User: The target is a bacterial DUF4326 domain-containing protein: MPERVQLSRKKGWRMPPNTVSVARPTKWGNPFKVGRPGSGLPEHKTQQGAVSAFRRAILNPVGGHGHLLDFDPHEVVALRGKNLACWCLLHEPCHADVLLEIANRPLICEVTRV

The starting antibody Fv, numbered sequentially along each chain, is: VH: EVQLVESGGGLIQPGGSLRLSCAASGLTFSTYIMSWVRQAPGKGLEWVSVIYRKGVTYYADSVKGRFTISRDNSKNTLYLQMNSLRAEDTAVYYCARIYVGFDSWGQGTLVTVSS VL: DIQMTQSPSSLSASVGDRVTITCQASQDIDNAVNWYQQKPGKAPKLLIYDAEFLQTGVPSRFSGSGSGTDFTFTISSLQPEDIATYYCQQYGITPSTFGQGTRLEIK

Predicted structure:
């Protein structure tokens, strides 16, 4: 089962096989940040708020902030079956959780959304 | 300045078809998510359809299977193909850009579906 | 679908009055609400995005607040040019829906 991986700078650490980084500056990075000043965008008070904004940008196409993403929602399928790595602590909310969920949705659910 | 100009509206009988166009200027069209929103005479706003930069689309249930949104980024143009038109489709149809909300709108094109 | 209930449906006020319009969402949508102004015969214009942020070029007398299910739009001092219908829009849950509108008139 695909899972989150925490990136590390420690000597000897290696990216596990079948793993893709979704941290900035990759295109998969979460543009929504806690206390992001000067962007003209809403500040998010918590990490969960920033992750929820990321989820809305992908799943709720109308009236949201989809323009901040470097990808369209359908591109998330490229992450299917891959572990997703980010700097976030594994117990913290992370946009990688959103990408894991969306990328690995059952095909039946994807058909009913069309 | 961003300009969106709709065209293609008119009077059509029920069951007929129309194709709406929206010519965009003053923006890098290919980088924006685009949408159609309609307003029946004397009524409120109703979202119709959205198309993402690379062509993924979503539709309101009321138009699913009858309307097709598309875009031609090389021509800076958004389209709405409307088939099997019904009287309840009578509305002004607006082209809108999605950025922070619907932050740019055309002036609309009227579609009247009546016998 | 999320129902957005605007109150009041119409309103008459004097120049200089503080005007308040509310929207209630049928489910929690966090801050995913935008507010639009539509003058007769014109396209809507975005005023407030994400419940509280003023769109570029919009006068500071317009403001918004709220989160969850209860949202408020305020004109601090009504001007003659503010005669319009005002709409809230939610984008927290697909499909995006608008409130039914509030028609604002000057006494």
């Amino acid at each position: 089962m695909p899972e989150r991986v925490q990136l590390s700078r420690k000597k000897g650490w290696r990216m596990p096989p079948n793993t893709v980084s979704v941290a900035r500056p990759t295109k998969w990075g979460n543009p929504f940040k806690v206390g992001r000043p000067g962007s003209g965008l809403p500040e998010h008070k918590t990490q969960q708020g920033a992750v929820s904004a990321f989820r809305r940008a992908i799943l709720n196409p109308v009236g949201g902030h989809g323009h901040l993403l470097d990808f369209d929602p359908h591109e998330v399928v490229a992450l299917r079956g891959k572990n997703l790595a980010c700097w976030c602590l594994l117990h913290e909310p992370c946009h990688a959780d959103v990408l894991l969920e969306i990328a690995n949705r059952p095909l039946i659910c994807e058909v009913t959304r069309v | 300045e961003v300009q969106l100009v709709e065209s293609g509206g008119g009077l059509i009988q029920p069951g007929g078809s129309l194709r709406l166009s929206c010519a965009a200027s003053g923006l890098t069209f290919s980088t924006y998510i685009m949408s159609w929103v309609r307003q029946a005479p004397g009524k409120g706003l109703e979202w119709v359809s959205v198309i993402y930069r690379k062509g993924v689309t979503y539709y309101a249930d009321s138009v699913k299977g009858r309307f097709t949104i598309s875009r031609d980024n090389s021509k800076n143009t958004l389209y709405l193909q409307m088939n099997s038109l019904r009287a309840e489709d009578t509305a002004v149809y607006y082209c809108a850009r999605i950025y922070v909300g619907f932050d740019s709108w055309g002036q609309g094109t009227l579609v009247t579906v009546s016998s | 679908d999320i129902q957005m209930t605007q109150s009041p449906s119409s309103l008459s006020a004097s120049v200089g009055d503080r005007v308040t319009i509310t929207c209630q969402a049928s489910q929690d949508i966090d801050n995913a609400v935008n507010w639009y102004q539509q003058k007769p015969g014109k396209a809507p214009k975005l005023l407030i995005y994400d419940a509280e942020f003023l769109q570029t070029g919009v006068p500071s007398r317009f403001s918004g607040s709220g989160s969850g299910t209860d949202f408020t739009f305020t004109i601090s001092s009504l001007q003659p040019e503010d005669i319009a219908t005002y709409y809230c829009q939610q984008y927290g849950i697909t499909p995006s829906t608008f409130g039914q509108g509030t028609r604002l008139e000057i006494k």

Advisor: Every structure and binding outcome here is a prediction from a modelled interface, not a measurement.

User: Is swapping heavy Lys54 to Asn likely to hurt the interaction?

Advisor: Yes, it is predicted to hurt. In CDR-H2, Lys54 lies against target Asp72 and forms a salt bridge with target Glu75. Neutral Asn cannot keep that charge pairing, a plausible cause, though its own placement is uncertain.

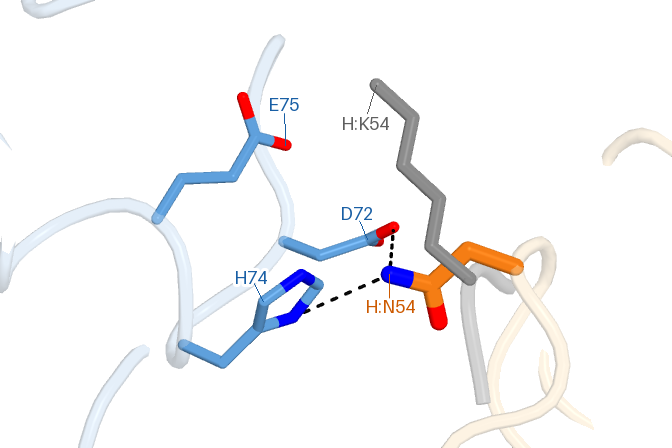
Heavy Lys54 to Asn, with the old side chain gray, the new one orange, and target Asp72, His74 and Glu75 blue. Here and below, any dashes link polar atoms that lie close in one sampled model; some don't hold up in repeat predictions, and the text doesn't count them.

User: Is light Gly92 to Tyr a gain or a loss for binding?

Advisor: A predicted loss. This CDR-L3 glycine hydrogen-bonds through its backbone to target Asn60. Tyr has no reliable modelled position, so crowding by its ring is only a guess.

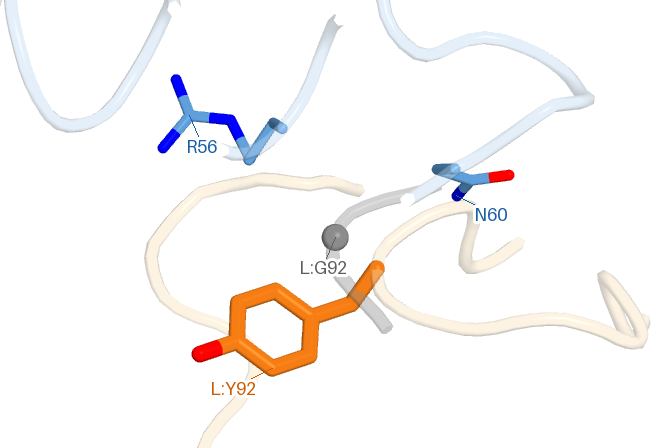
Light Gly92 to Tyr, with target Arg56 and Asn60.

User: Any binding penalty from light Tyr91 to Asp?

Advisor: Yes, a large predicted penalty. The CDR-L3 tyrosine rests on target Gly63 and Gly64. Where Asp settles is unclear, but a negative charge may be costly against glycines that offer nothing to balance it.

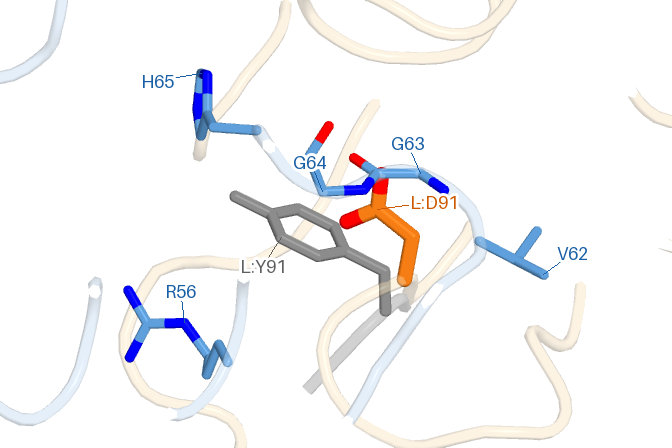
Light Tyr91 to Asp, laid onto the earlier design's pose, with target Arg56 and Val62 through His65.

User: Is light Ile93 to Phe likely to hurt?

Advisor: Yes, binding is expected to weaken. Ile93, also in CDR-L3, only grazes target Asn60, and Phe cannot be placed with confidence. The contacts don't explain this result.

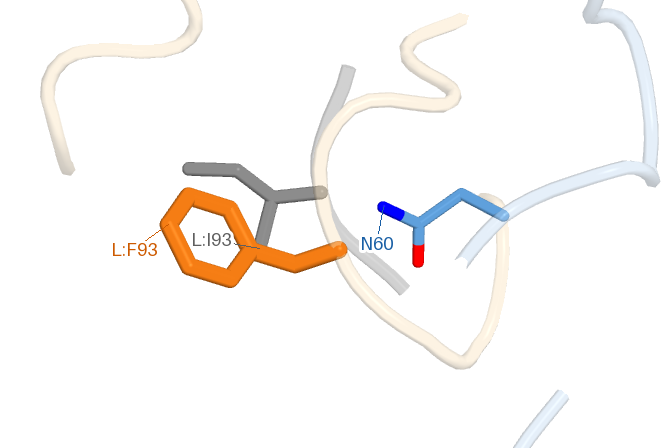
Light Ile93 to Phe, with target Asn60.

User: Gain or loss for heavy Val56 to Ser?

Advisor: A predicted gain, making this the best design so far. In CDR-H2, Val56 simply leans on target His74, whereas Ser hydrogen-bonds to target Asp72 and to His74's side chain and backbone. A small hydroxyl group seems to suit this polar patch.

Nearby, heavy Tyr52 gains a hydrogen bond to the backbone of target Ala57, and the heavy Gly55 backbone gains one to Asp72. In exchange, heavy Arg53 loses its salt bridge to Asp72 and its bond to target Phe71, and heavy Ile98 leaves target Gly63.

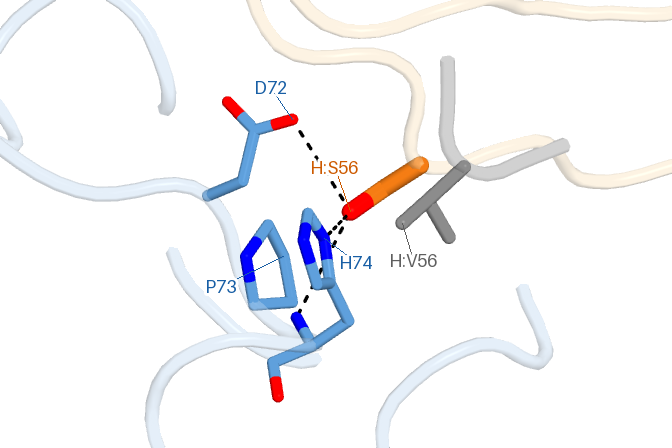
Heavy Val56 to Ser, with target Asp72, Pro73 and His74.

User: Keeping heavy Ser56, any penalty from light Gly92 to Pro?

Advisor: Yes, a computed penalty. Pro touches target Arg56, but the backbone hydrogen bond to target Asn60 disappears, as does light Thr94's bond to target Leu59. Proline lacks an amide hydrogen to donate. Since Tyr also fares worse, the loop may depend on glycine's small size or flexibility.

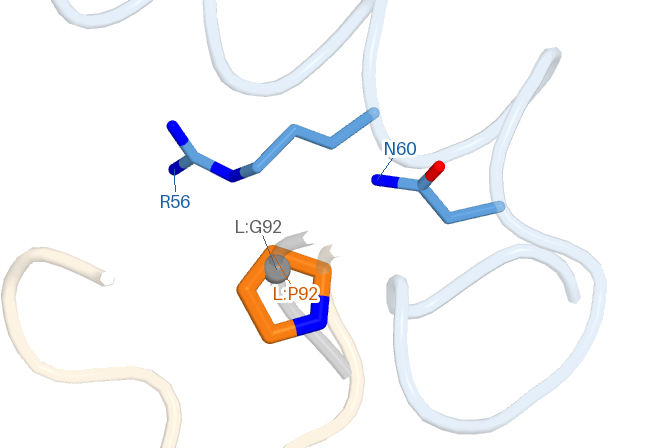
Light Gly92 to Pro, with target Arg56 and Asn60.

User: Would heavy Arg53 to Asn hurt the interaction?

Advisor: Yes, it is predicted to. Arg53 reaches from CDR-H2 to hydrogen-bond with the backbone of target Leu69. Asn only brushes target Asp72 and is probably too short to make that bond.

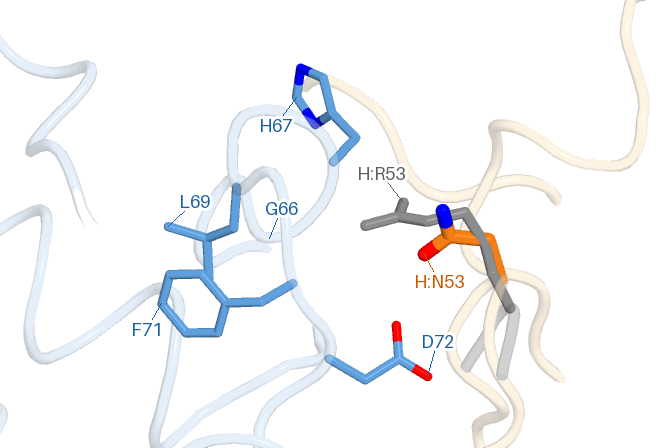
Heavy Arg53 to Asn, with target Gly66, His67, Leu69, Phe71 and Asp72.

User: Is heavy Tyr99 to Phe a gain or a loss?

Advisor: Neither; a predicted wash, so Tyr stays. Both versions of this CDR-H3 residue sit against target His67 and hydrogen-bond to it through their backbone, suggesting that the hydroxyl adds little.

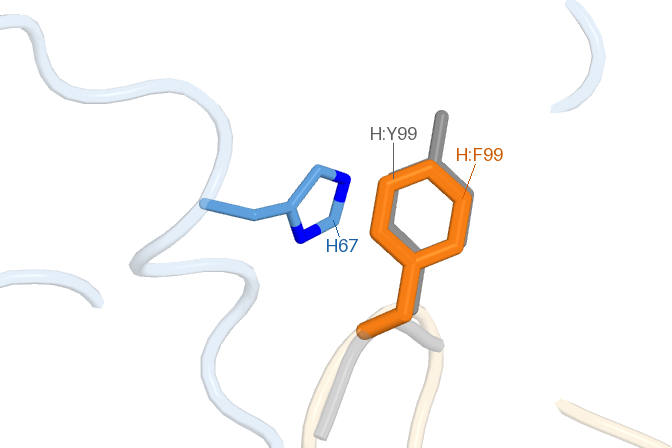
Heavy Tyr99 to Phe, with target His67.

User: Any binding penalty from heavy Ser56 to Tyr?

Advisor: Yes, a modelled penalty. Tyr lies across target Asp72, Pro73 and His74 but makes none of serine's hydrogen bonds. Light Ala32 gains contact with target Arg56, while heavy Ile98 loses target Val62. The added packing apparently cannot replace the polar network.

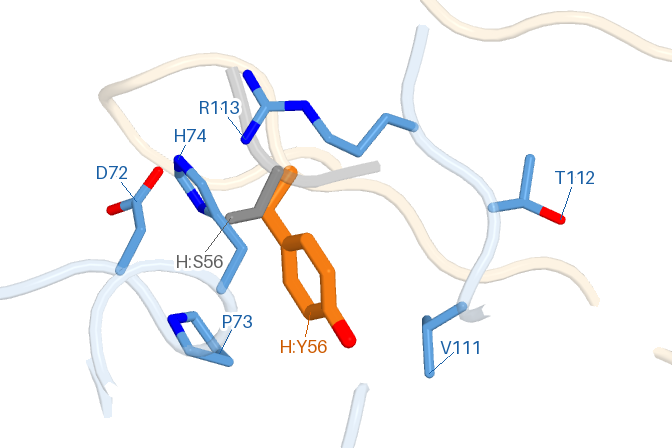
Heavy Ser56 to Tyr, with target Asp72 through His74 and Val111 through Arg113.

User: Is heavy Tyr52 to Trp likely to hurt?

Advisor: No, it is predicted to help, and this becomes the best design so far. Trp keeps this CDR-H2 position's contacts with target Pro61, Asp72 and Pro73 and extends to Gly66 and Leu69. Its hydrogen bond goes to the backbone of Pro61 instead of Ala57. The larger ring probably fills the space between these target residues more completely.

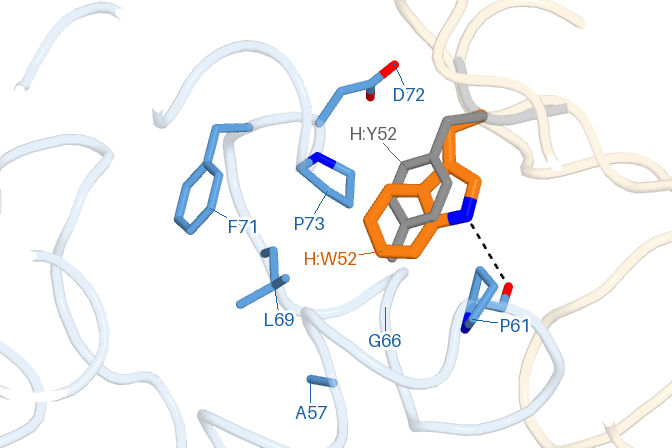
Heavy Tyr52 to Trp, with target Ala57, Pro61, Gly66, Leu69, Asp72 and Pro73.

User: With heavy Trp52 carried forward, is heavy Val50 to Tyr a gain or a loss?

Advisor: A predicted loss. Like Val at this CDR-H2 position, Tyr contacts target Pro61 and Val62, and it adds a hydrogen bond to the backbone of target Leu59. Heavy Ile33 and Trp52 gain packing too. However, Trp52 loses its bond to Pro61, heavy Tyr58 comes off Pro61, and heavy Trp47 comes off Val62. The extra bulk seems to unsettle its neighbours.

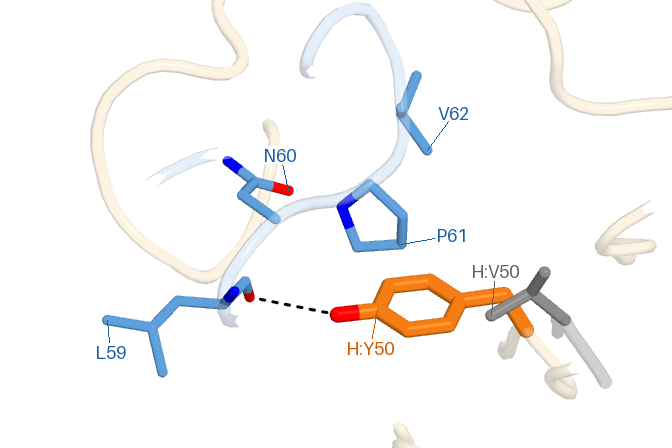
Heavy Val50 to Tyr, with target Leu59 through Val62.

User: Any penalty from light Tyr91 to Asn?

Advisor: None; it's a predicted bonus, giving a new best design so far. In the design it replaces, Tyr91 touches target Arg56, Gly63, Gly64 and His65, and hydrogen-bonds to His65. Asn keeps only Gly63 and adds a bond from its backbone to target Asn60. Heavy Ile33 also picks up target His67.

Against that, light Asp30 loses its salt bridge to Arg56, light Thr94 its bond to target Leu59, and heavy Val50 its contact with target Pro61. The contacts alone don't explain the gain. Still, Asn and Asp are similar in size, so the earlier Asp result probably reflects charge more than the missing ring.

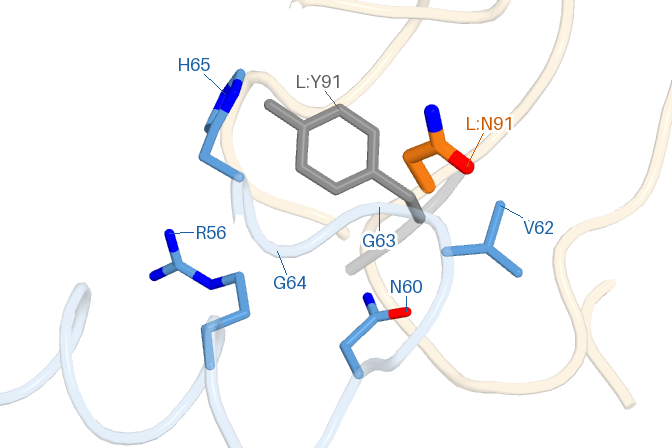
Light Tyr91 to Asn, with target Arg56, Asn60 and Val62 through His65.

User: Keeping light Asn91, would heavy Tyr58 to Phe hurt?

Advisor: No, predicted binding stays about the same, and Tyr is retained. Either ring at this CDR-H2 position rests on target Pro61, with Phe also reaching target Pro73. The hydroxyl looks dispensable.

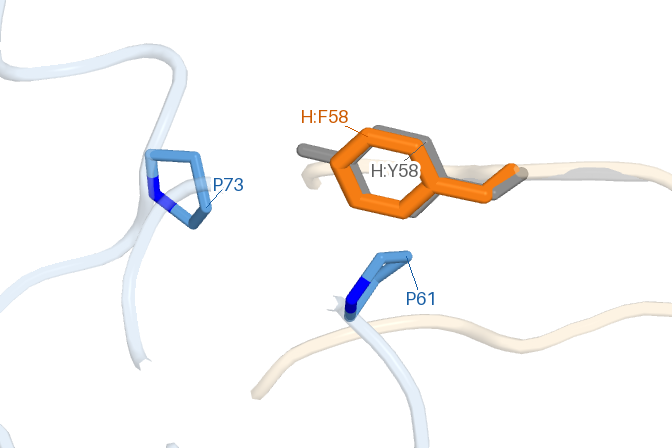
Heavy Tyr58 to Phe, with target Pro61 and Pro73.

User: Gain or loss for heavy Tyr58 to Ile?

Advisor: A computed loss. Ile still meets target Pro61 and adds target Thr112, but the surrounding contacts shift. Heavy Trp47 and Val50 lose target Val62, and heavy Ile33 loses target His67. New packing by heavy Val50, heavy Ser56 and light Asn91 apparently doesn't compensate. A flat ring may support this region better than a branched chain.

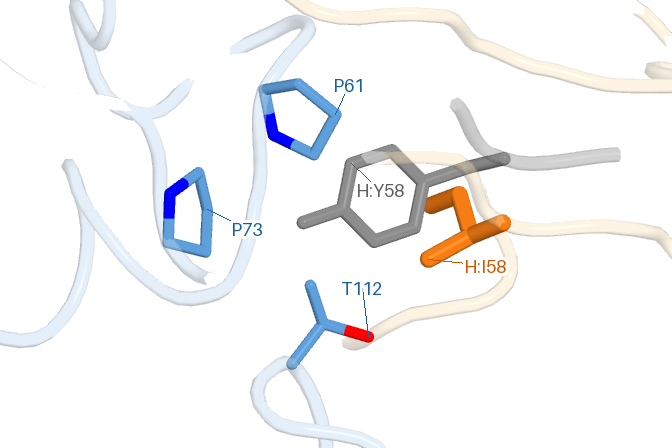
Heavy Tyr58 to Ile, with target Pro61, Pro73 and Thr112.

User: Any binding penalty from heavy Arg53 to His?

Advisor: Yes, a large one is predicted. Here Arg53 hydrogen-bonds to the backbone of target Leu69 and, through its own backbone, to target Asp72. His merely skims those residues and target Gly66. Heavy Ser56 also loses its bond to the target His74 backbone, light Thr94 its bond to target Asn60, and heavy Ile33 its contact with target His67. As with Asn, the likely problem is losing arginine's reach, and perhaps its charge.

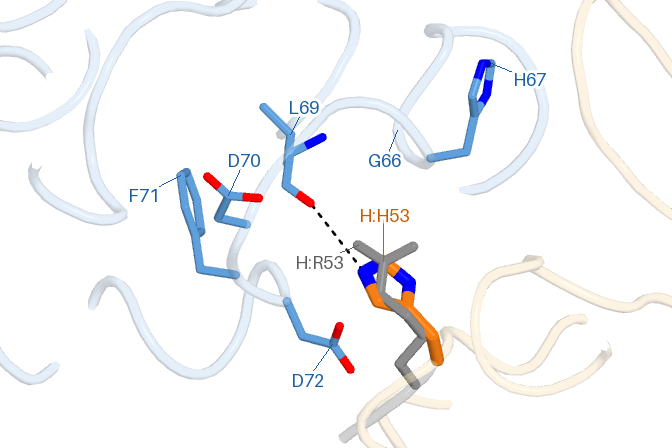
Heavy Arg53 to His, with target Gly66, His67 and Leu69 through Asp72.

User: Which design is best overall?

Advisor: The one combining heavy Val56 to Ser, heavy Tyr52 to Trp and light Tyr91 to Asn. It is predicted to bind far better than the start, with a confidently modelled interface.

Its sequence is: VH: EVQLVESGGGLIQPGGSLRLSCAASGLTFSTYIMSWVRQAPGKGLEWVSVIWRKGSTYYADSVKGRFTISRDNSKNTLYLQMNSLRAEDTAVYYCARIYVGFDSWGQGTLVTVSS VL: DIQMTQSPSSLSASVGDRVTITCQASQDIDNAVNWYQQKPGKAPKLLIYDAEFLQTGVPSRFSGSGSGTDFTFTISSLQPEDIATYYCQQNGITPSTFGQGTRLEIK

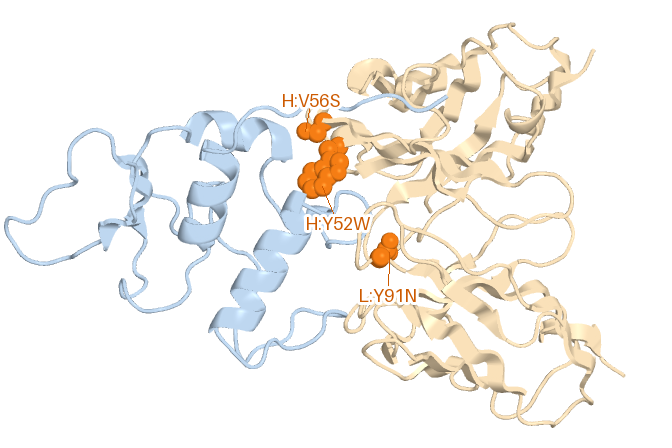
The final complex, with the target pale blue, the binder pale orange, and side chains that differ from the start as orange spheres.

User: What does this target want from a binder?

Advisor: The predictions favor a CDR-H2 fitted closely to the target's Pro61 to Glu75 stretch. On the heavy chain, that means a broad Trp at 52, a long Arg at 53 reaching the target backbone, a positive Lys at 54 facing Glu75, and a small, hydrogen-bonding Ser at 56. Around target Pro61 and Val62, they favor compact Val at heavy 50 and an aromatic ring at heavy 58. Tyr and Phe serve about equally there, and at heavy 99 against target His67.

On the light chain, they favor neutral Asn at 91 and Gly at 92, both offering backbone bonds to target Asn60. They disfavor Asp at light 91, Tyr or Pro at light 92, Phe at light 93, shorter replacements at heavy 53 or 54, and a bulky Tyr at heavy 50 or 56.